Side-chain changes in an antibody Fv against VapC47

The starting design was an Fv that sat with its CDR-H3 against a largely helical face of ribonuclease VapC47 from Mycobacterium tuberculosis. All structures and binding effects described here were computed, not measured.

Target: MIYMDTSALTKLLISEPETTELRTWLTAQSGQGEDAATSTLGRVELMRVVARYGQPGQTERARYLLDGLDILPLTEPVIGLAETIGPATLRSLDAIHLAAAAQIKRELTAFVTYDHRLLSGCREVGFVTASPGAVR

Starting Fv, numbered sequentially along each chain: VH: EVQLVQSGAEVKKPGASVKVSCKASGYTSTRYDIHWVRQAPGQGLEWIGGIRLVSGITFYRRKFQGRVTMTADTSTSTVYMELSSLRSEDTAVYYCARRNMILLIFEYWGQGTLVTVSS VL: DVQVTQSPSSLSASVGDRVTITCRSSESIKDLNGKSYLSWYLHKPGKAPQLLIYEVSNLYSGVPDRFSGSGSGTDFTLTISSLQPEDFATYYCQQVGIDSSTFGQGTKVEIK

The predicted pose of the binder on its target:
């Protein structure tokens, strides 16, 4: 299982410098049988990105992309974990992404994000991260 | 290993219907589309339509609208394509293909099903 | 409705030759972010089609790097830099939409 936050999902919808390498990396993961997930938060955030910055037709493409993902629920245990998970400097929405991904911790092969603070949070909790095309 | 296995060859008379199945195996998810593509003898590939397995939403090429019906059984990971009011020009090999909904690519294809329509 | 037209319809070539196949869409298939969902396939009789190139120029996993794709707007090209014996086949371009798809007519690459 691969968890993608909104920074990764946005690059699949809107062309950015990392988009080509992200798609190449995802193609290889799909060939290995890896499925992709996000959370209800990732769904909300992506649709709000489209509402603010999207072009005609991108709403439908965003919905199509989300239909191809497992959407992890924000349960009471997840919200509780989000209150304390990761470093104290982690933003609330980033903490929710991290806690949502913890639901699939045993199946999680990569947490895909380009957000620097969320990358730090992933490392603190022991998640394997990927940011294809990012500067090292 | 991802595999799509289709039902066997069919021989039909004009005016009949045919129902071809496409069973997916080796998947850990059901979040994909199944599309159908055919090739008549001496012709190129022709897209027929597709179905979103998770929602059952279908989309058909206008040429086939009203003659084609696609359905899914998510419990068995099987998709069906039914083509009605068969004509001799419907003689073709029918392929199912899985579309990756994240990448918009047709990466896995079935072996093909020959449908012969003859009087 | 977007139509795609390939040329040539057939060609003869020898092993080691450089082969170029073109695909033209009836209208620009570039989306508002500059992406074009155009794929290339290899097809042999009795076999299922095989994906070679997606999104104009991206090589599919396991496809040899002698295959390349290029183009923009309405004009797209598949190139085989040095033809191999296994490359004699029919090649198709495909425009990919969410609710629709269109294949080109195909280009048969035959041994000279």
């Amino acid at each position: 299982m691969i968890y993608m936050d909104t920074s990764a999902l946005t690059k699949l919808l809107i062309s950015e410098p990392e988009t080509t390498e992200l798609r190449t990396w995802l193609t290889a993961q799909s060939g290995q049988g890896e499925d992709a997930a996000t959370s209800t938060l990732g769904r909300v955030e992506l649709m709000r990105v489209v509402a603010r910055y999207g072009q005609p037709g991108q709403t439908e493409r965003a919905r199509y992309l989300l239909d191809g993902l497992d959407i992890l629920p924000l349960t009471e245990p997840v919200i509780g974990l989000a209150e304390t998970i990761g470093p104290a400097t982690l933003r609330s929405l980033d903490a929710i992404h991290l806690a949502a991904a913890a639901q699939i911790k045993r199946e999680l092969t990569a947490f895909v994000t380009y957000d620097h603070r969320l990358l730090s949070g992933c490392r603190e909790v022991g998640f394997v991260t990927a940011s294809p095309g990012a500067v090292r | 290993e991802v595999q799509l296995v289709q039902s066997g060859a069919e021989v039909k008379k004009p005016g009949a219907s045919v129902k071809v199945s496409c069973k997916a195996s080796g998947y850990t998810s059901t979040r994909y589309d199944i599309h159908w593509v055919r090739q008549a003898p001496g012709q190129g590939l022709e897209w027929i339509g597709g179905i979103r397995l998770v929602s059952g939403i279908t989309f058909y090429r206008r040429k086939f609208q009203g003659r084609v019906t696609m359905t899914a059984d998510t419990s068995t990971s099987t998709v069906y394509m039914e083509l009605s009011s068969l004509r001799s020009e419907d003689t073709a090999v029918y392929y199912c293909a899985r579309r990756n909904m994240i990448l918009l690519i047709f990466e896995y294809w079935g072996q093909g099903t020959l449908v012969t329509v003859s009087s | 409705d977007v139509q795609v037209t390939q040329s040539p319809s057939s060609l003869s070539a020898s092993v080691g030759d450089r082969v170029t196949i073109t695909c033209r869409s009836s209208e620009s298939i570039k989306d508002l972010n500059g992406k074009s969902y155009l794929s290339w396939y290899l097809h042999k009789p009795g076999k299922a089609p095989q994906l070679l190139i997606y999104e104009v120029s991206n090589l599919y996993s396991g496809v040899p790097d002698r295959f390349s794709g290029s183009g923009s707007g309405t004009d797209f090209t598949l190139t085989i830099s040095s033809l191999q014996p296994e490359d004699f086949a029919t090649y198709y371009c495909q425009q990919v939409g969410i609710d629709s798809s269109t294949f080109g007519q195909g280009t048969k690459v035959e041994i000279k």

Binder residues are marked VH or VL. VH Met101, Ile102, Leu103 and Leu104 formed a hydrophobic center against target Arg23 to Thr27 and Tyr64 to Leu69. VH Asp33 and Arg99 hydrogen-bonded to target Tyr64. Around them, salt bridges joined VH Arg31 to target Asp70, VH Arg52 to target Asp67, and VL Glu55 to target Arg23. This design was the first template, meaning the best design so far, from which a mutant was made and against which it was judged.

1. VH L103F with VL N33L scored about level with the template, which was kept. VH Phe103 covered the same target residues as the leucine: Arg23, Leu26 and Thr27. VL Leu33 traded a hydrogen bond to the target Leu13 backbone for nonpolar contact with that residue.

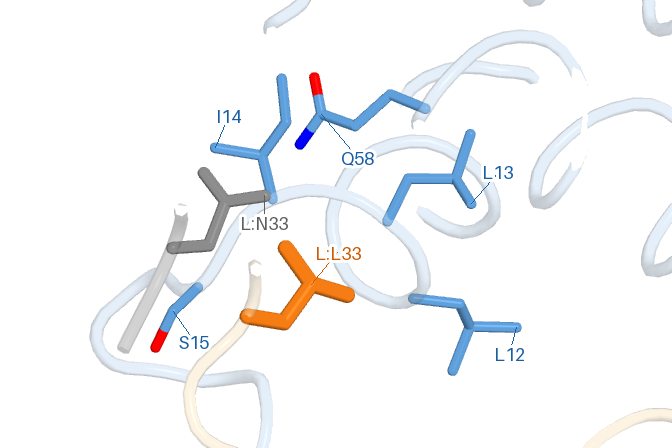
VL N33L near target Leu13 and Ile14, with the old side chain gray, the new one orange and target residues blue. Here and below, any dashes link polar atoms that lie close in one sampled model; the text goes by what most predictions agree on, which may be fewer bonds.

2. VH T28Y and D33M with VL K35Q scored below the template. VH Met33 lost the aspartate's hydrogen bond and packing with target Tyr64, a plausible cost. VH Tyr28 gained a backbone hydrogen bond to target Asp35 and VL Gln35 removed a positive charge near target Arg23, apparently without making up the difference.

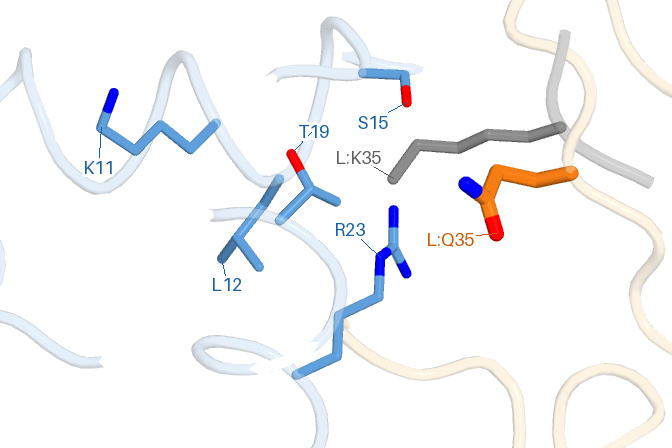
VL K35Q beside target Ser15 and Arg23.

3. VH R52Y and I102Q with VL N33Y gave a far poorer predicted binder. Its placement was too uncertain to read new contacts. Removing the charge paired with target Asp67 may have hurt, as may putting a polar amide where isoleucine had met target Leu65 and Leu69.

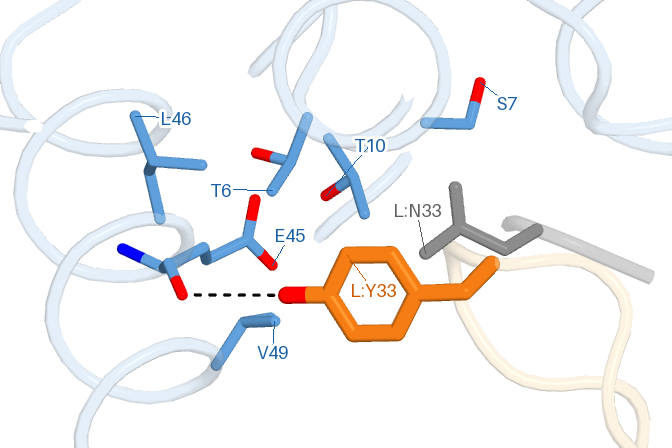
VL N33Y, with the old binder overlaid on the new pose, near target Thr6, Thr10 and Glu45.

4. VH R31N with VL K35V and N58K was predicted to boost binding greatly, and this mutant became the template. VL Asn58 had only grazed target Thr20, whereas the longer lysine hydrogen-bonded to that residue's backbone and to target Thr24. VL Val35 removed a likely repulsion with target Arg23. VH Asn31 still lay against target Gly68 to Asp70, with a hydrogen bond replacing the salt bridge. Any of the three could have contributed.

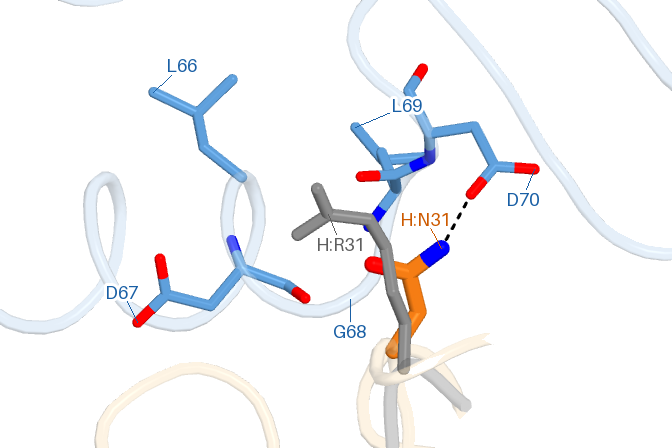
VH R31N against target Gly68, Leu69 and Asp70.

5. VH R52K, R99E and I102L were together predicted to be harmless, but brought no gain and were dropped. VH Lys52 kept the salt bridge to target Asp67, and VH Glu99 still hydrogen-bonded to target Tyr64 despite the reversed charge. VH Leu102 stayed on target Gly68 and Leu69 while exchanging Leu65 for Leu12.

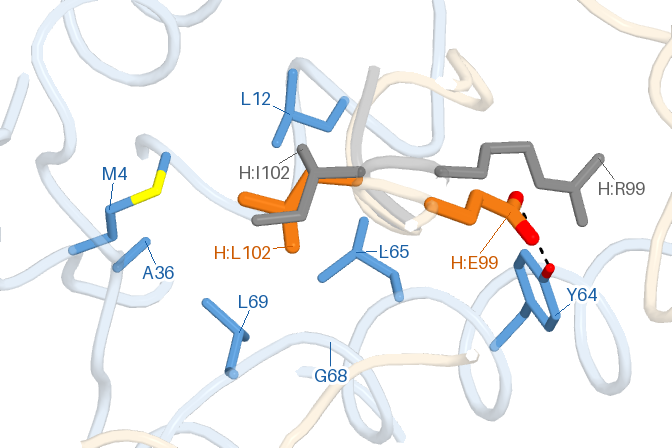
VH I102L and R99E among target Leu12, Tyr64, Leu65 and Leu69.

6. With VH N31I and L104V, predicted affinity was much lower. No reliable binding mode emerged. Isoleucine could not supply the asparagine's side-chain hydrogen bond to target Asp70, and valine may have been too short to reach target Tyr64 as the leucine had.

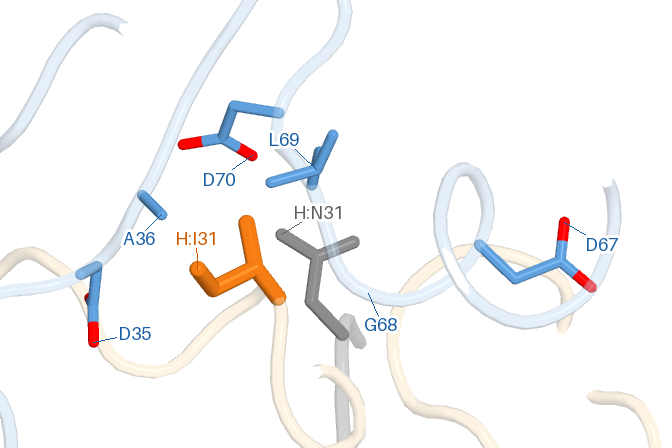
VH N31I near target Asp35, Leu69 and Asp70.

7. VH R99Y with VL K58T scored far below the template. The old side chains had hydrogen-bonded to target Tyr64 and to Thr20 and Thr24, respectively, but the new complex could not be modelled with confidence. Threonine probably lacked lysine's reach, and a rigid ring may have fitted poorly at VH 99.

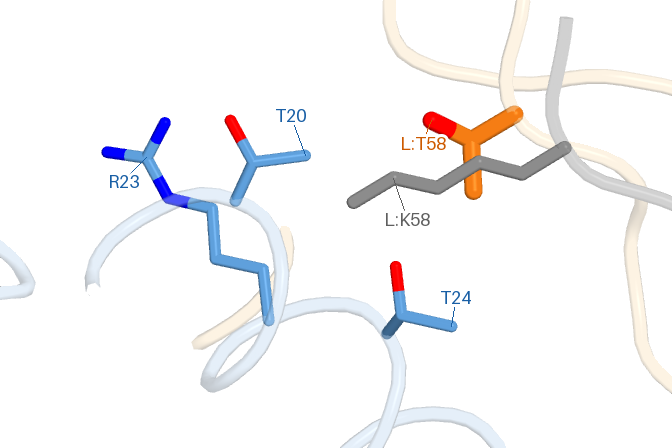
VL K58T with target Thr20, Arg23 and Thr24.

8. VH D33I with VL V35Y was predicted to diminish binding sharply. The pose was again doubtful. Isoleucine removed the group that had hydrogen-bonded to target Tyr64, while tyrosine added bulk where valine had just brushed target Arg23. Either could have been responsible.

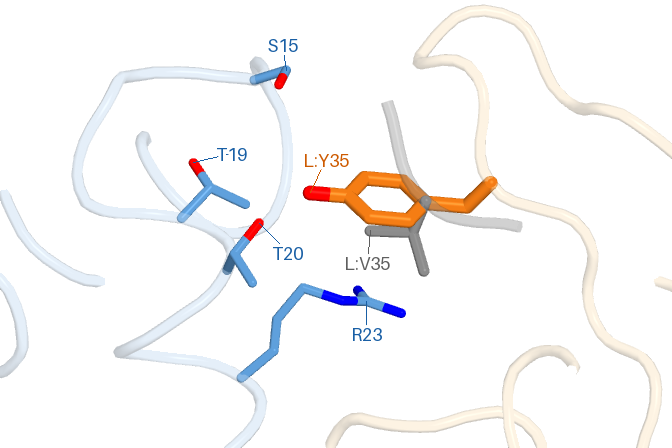
VL V35Y near target Ser15, Thr19 and Arg23.

9. VH F106I with VL N33D scored far above the template and replaced it. VL Asn33 had hydrogen-bonded to the target Leu12 backbone. The aspartate instead rested on target Leu13 and formed a salt bridge with target Arg61, which also gained a hydrogen bond from VL Tyr37. That charge pairing was the likeliest explanation, since VH 106 made no lasting target contact before or after, but an indirect effect of VH Ile106 remained possible.

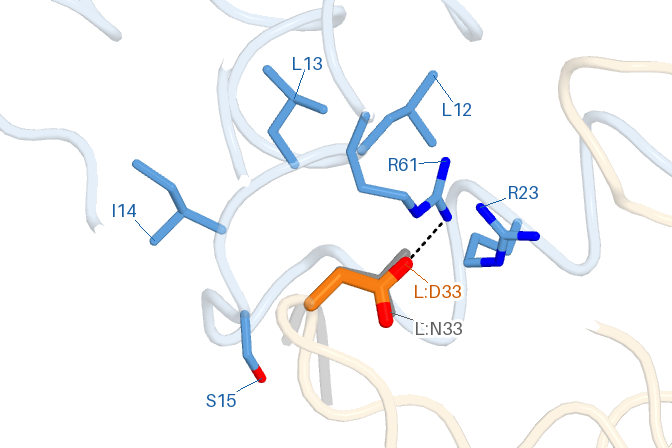
VL N33D beside target Leu12, Leu13 and Arg61.

10. VH R52S with VL V35E made a poorer predicted binder. The small serine lost the arginine's packing against target Tyr64. VL Glu35 touched target Arg23, but without the salt bridge their charges might suggest, and VH Asn31 lost its hydrogen bond to target Asp70.

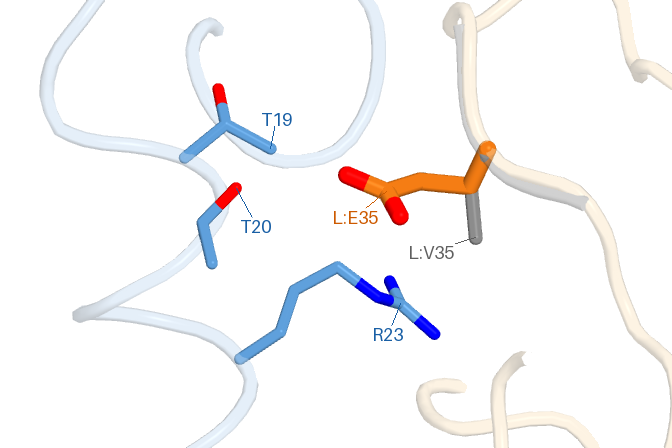
VL V35E with target Thr19, Thr20 and Arg23.

11. The reversion VH N31R, paired with VH E107I, was predicted to be harmful. Arginine restored the salt bridge to target Asp70, but isoleucine gave up the glutamate's hydrogen bonds to target Ser30 and the Gly31 backbone. VH Arg99 also lost its bond to target Tyr64, so the losses may have outweighed the recovered charge pair.

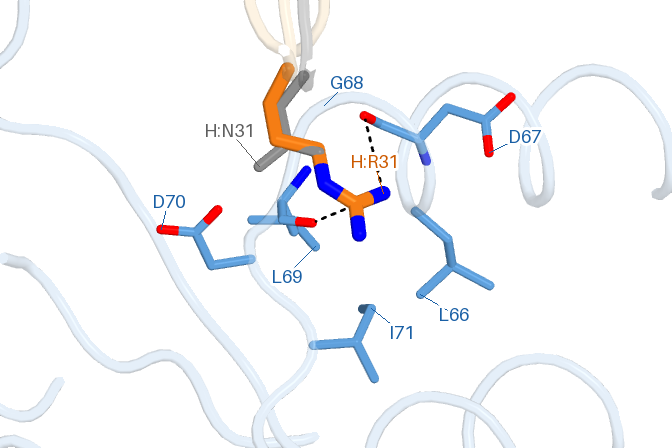
VH N31R along target Asp67 to Asp70.

12. Predicted affinity was lower for VH E107L with VL L32V and D99G. VH Leu107 still touched target Ser30 but lost the glutamate's hydrogen bonds, while VL Val32 added contact with target Arg61 and a backbone hydrogen bond to target Gln58. VL 99 had no stable partner in either form. These contacts did not clearly explain the drop, though glycine may have loosened CDR-L3.

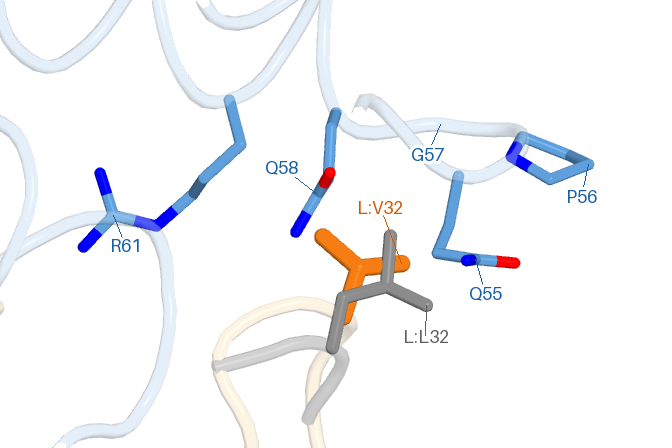
VL L32V near target Gly57, Gln58 and Arg61.

13. VH G56L and E107L with VL K30L left predicted affinity essentially unchanged, and the template stayed. Neither VH 56 nor VL 30 engaged the target steadily, before or after. VH Leu107 again gave up the hydrogen bonds to target Ser30 and Gly31, suggesting that they were dispensable.

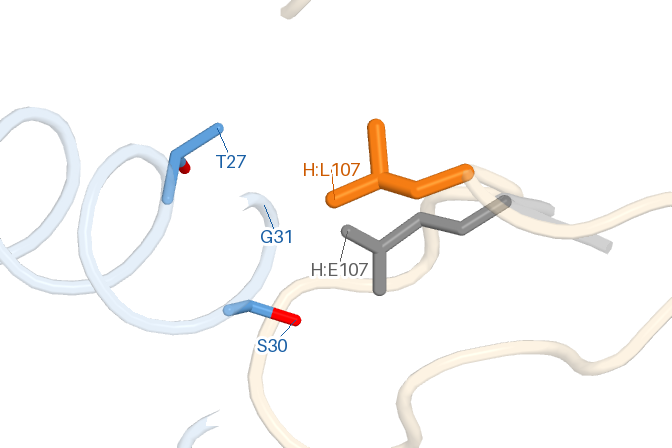
VH E107L beside target Thr27, Ser30 and Gly31.

14. VH I34M, R99Q, I102V and E107L scored slightly above the template and were carried forward. VH Gln99 preserved the hydrogen bond to target Tyr64, and VH Val102 kept the packing on target Leu65, Gly68 and Leu69 but lost a backbone bond to target Arg23. VH Leu107 rested on target Ser30, and VH 34 remained out of steady contact. The small gain may have come from neighbors, as VH Arg98 formed a salt bridge with target Asp35 and VH Tyr108 bonded to the target Ser30 backbone.

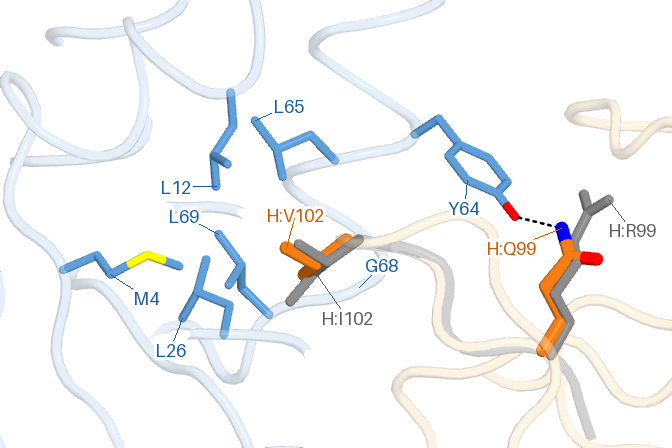
VH I102V and R99Q among target Tyr64, Leu65, Gly68 and Leu69.

15. VH D33I and M101R with VL L32Y were predicted to be very harmful. The new contacts looked attractive: VH Arg101 added a salt bridge to target Asp67, and VL Tyr32 hydrogen-bonded to target Arg61. However, VH Ile33 could only lean on target Tyr64 where aspartate had hydrogen-bonded, and the bridge from VH Arg98 to target Asp35 disappeared. Putting a charge in the hydrophobic center may also have been costly.

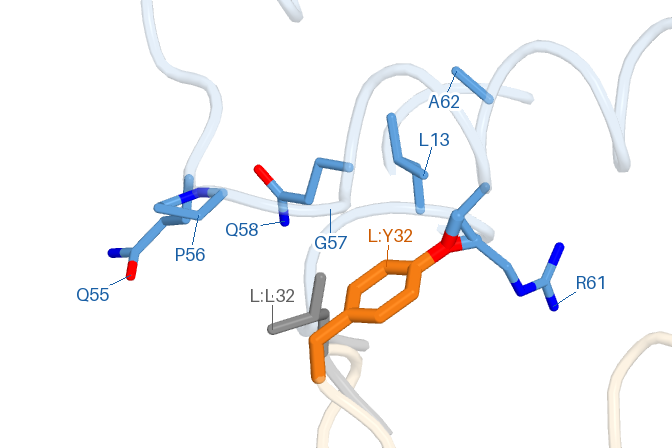
VL L32Y near target Leu13, Gln58 and Arg61.

16. VL L32V and G34N scored much the same as the template and were not adopted. Valine kept the leucine's contacts with target Gly57 and Gln58 and added Arg61. VL Asn34, like the glycine, only skimmed target Ser15.

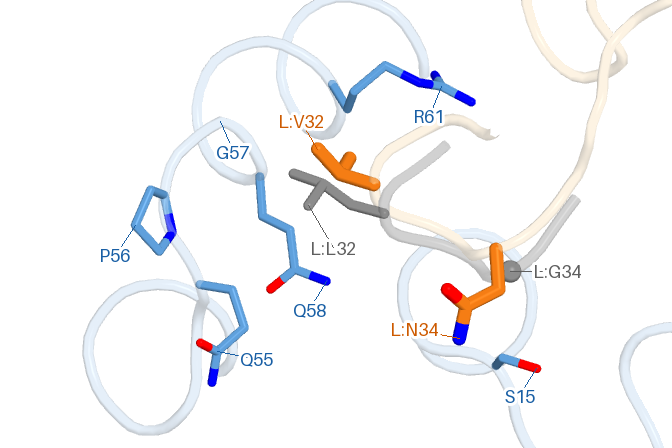
VL L32V and G34N with target Ser15, Gly57, Gln58 and Arg61.

The best design was mutant 14, a far better predicted binder than the start, with a confidently modelled interface. It carried VH R31N, I34M, R99Q, I102V, F106I and E107L, plus VL N33D, K35V and N58K.

Final Fv: VH: EVQLVQSGAEVKKPGASVKVSCKASGYTSTNYDMHWVRQAPGQGLEWIGGIRLVSGITFYRRKFQGRVTMTADTSTSTVYMELSSLRSEDTAVYYCARQNMVLLIILYWGQGTLVTVSS VL: DVQVTQSPSSLSASVGDRVTITCRSSESIKDLDGVSYLSWYLHKPGKAPQLLIYEVSKLYSGVPDRFSGSGSGTDFTLTISSLQPEDFATYYCQQVGIDSSTFGQGTKVEIK

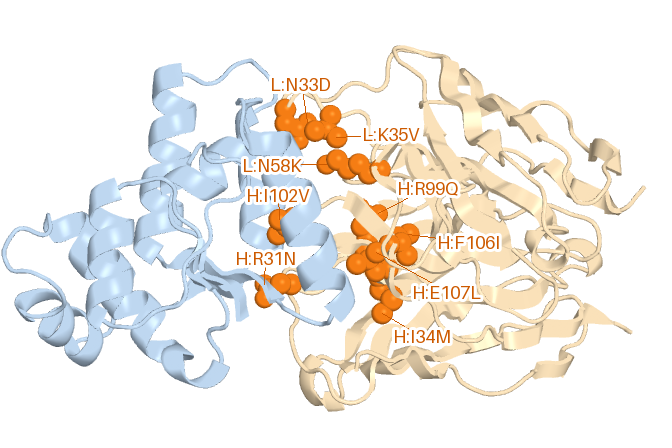
The whole final complex, with the target pale blue, the binder pale orange and side chains that differ from the start as orange spheres.

Because changes always came in groups, the preferences at single positions were inferences. The predictions favored a hydrophobic VH 101 to 104 over target Leu26, Thr27, Tyr64, Leu65 and Leu69, with isoleucine, leucine or valine acceptable at VH 102. Around target Tyr64 they favored aspartate at VH 33, a flexible hydrogen-bonding side chain at VH 99 (arginine, glutamate or glutamine) and a long basic one at VH 52. At the rim, the large predicted gains came with VH Asn31 beside target Asp70, VL Asp33 facing target Arg61, VL Lys58 reaching target Thr20 and Thr24, and a small, uncharged VL Val35 near target Arg23.

The clearest thing to avoid was a hydrophobic residue at VH 33, since every mutant carrying one scored below its template. The predictions also went against mutants that put glutamine or arginine into the hydrophobic center, replaced VH Asn31, removed the charge at VH 52 or shortened VL Lys58.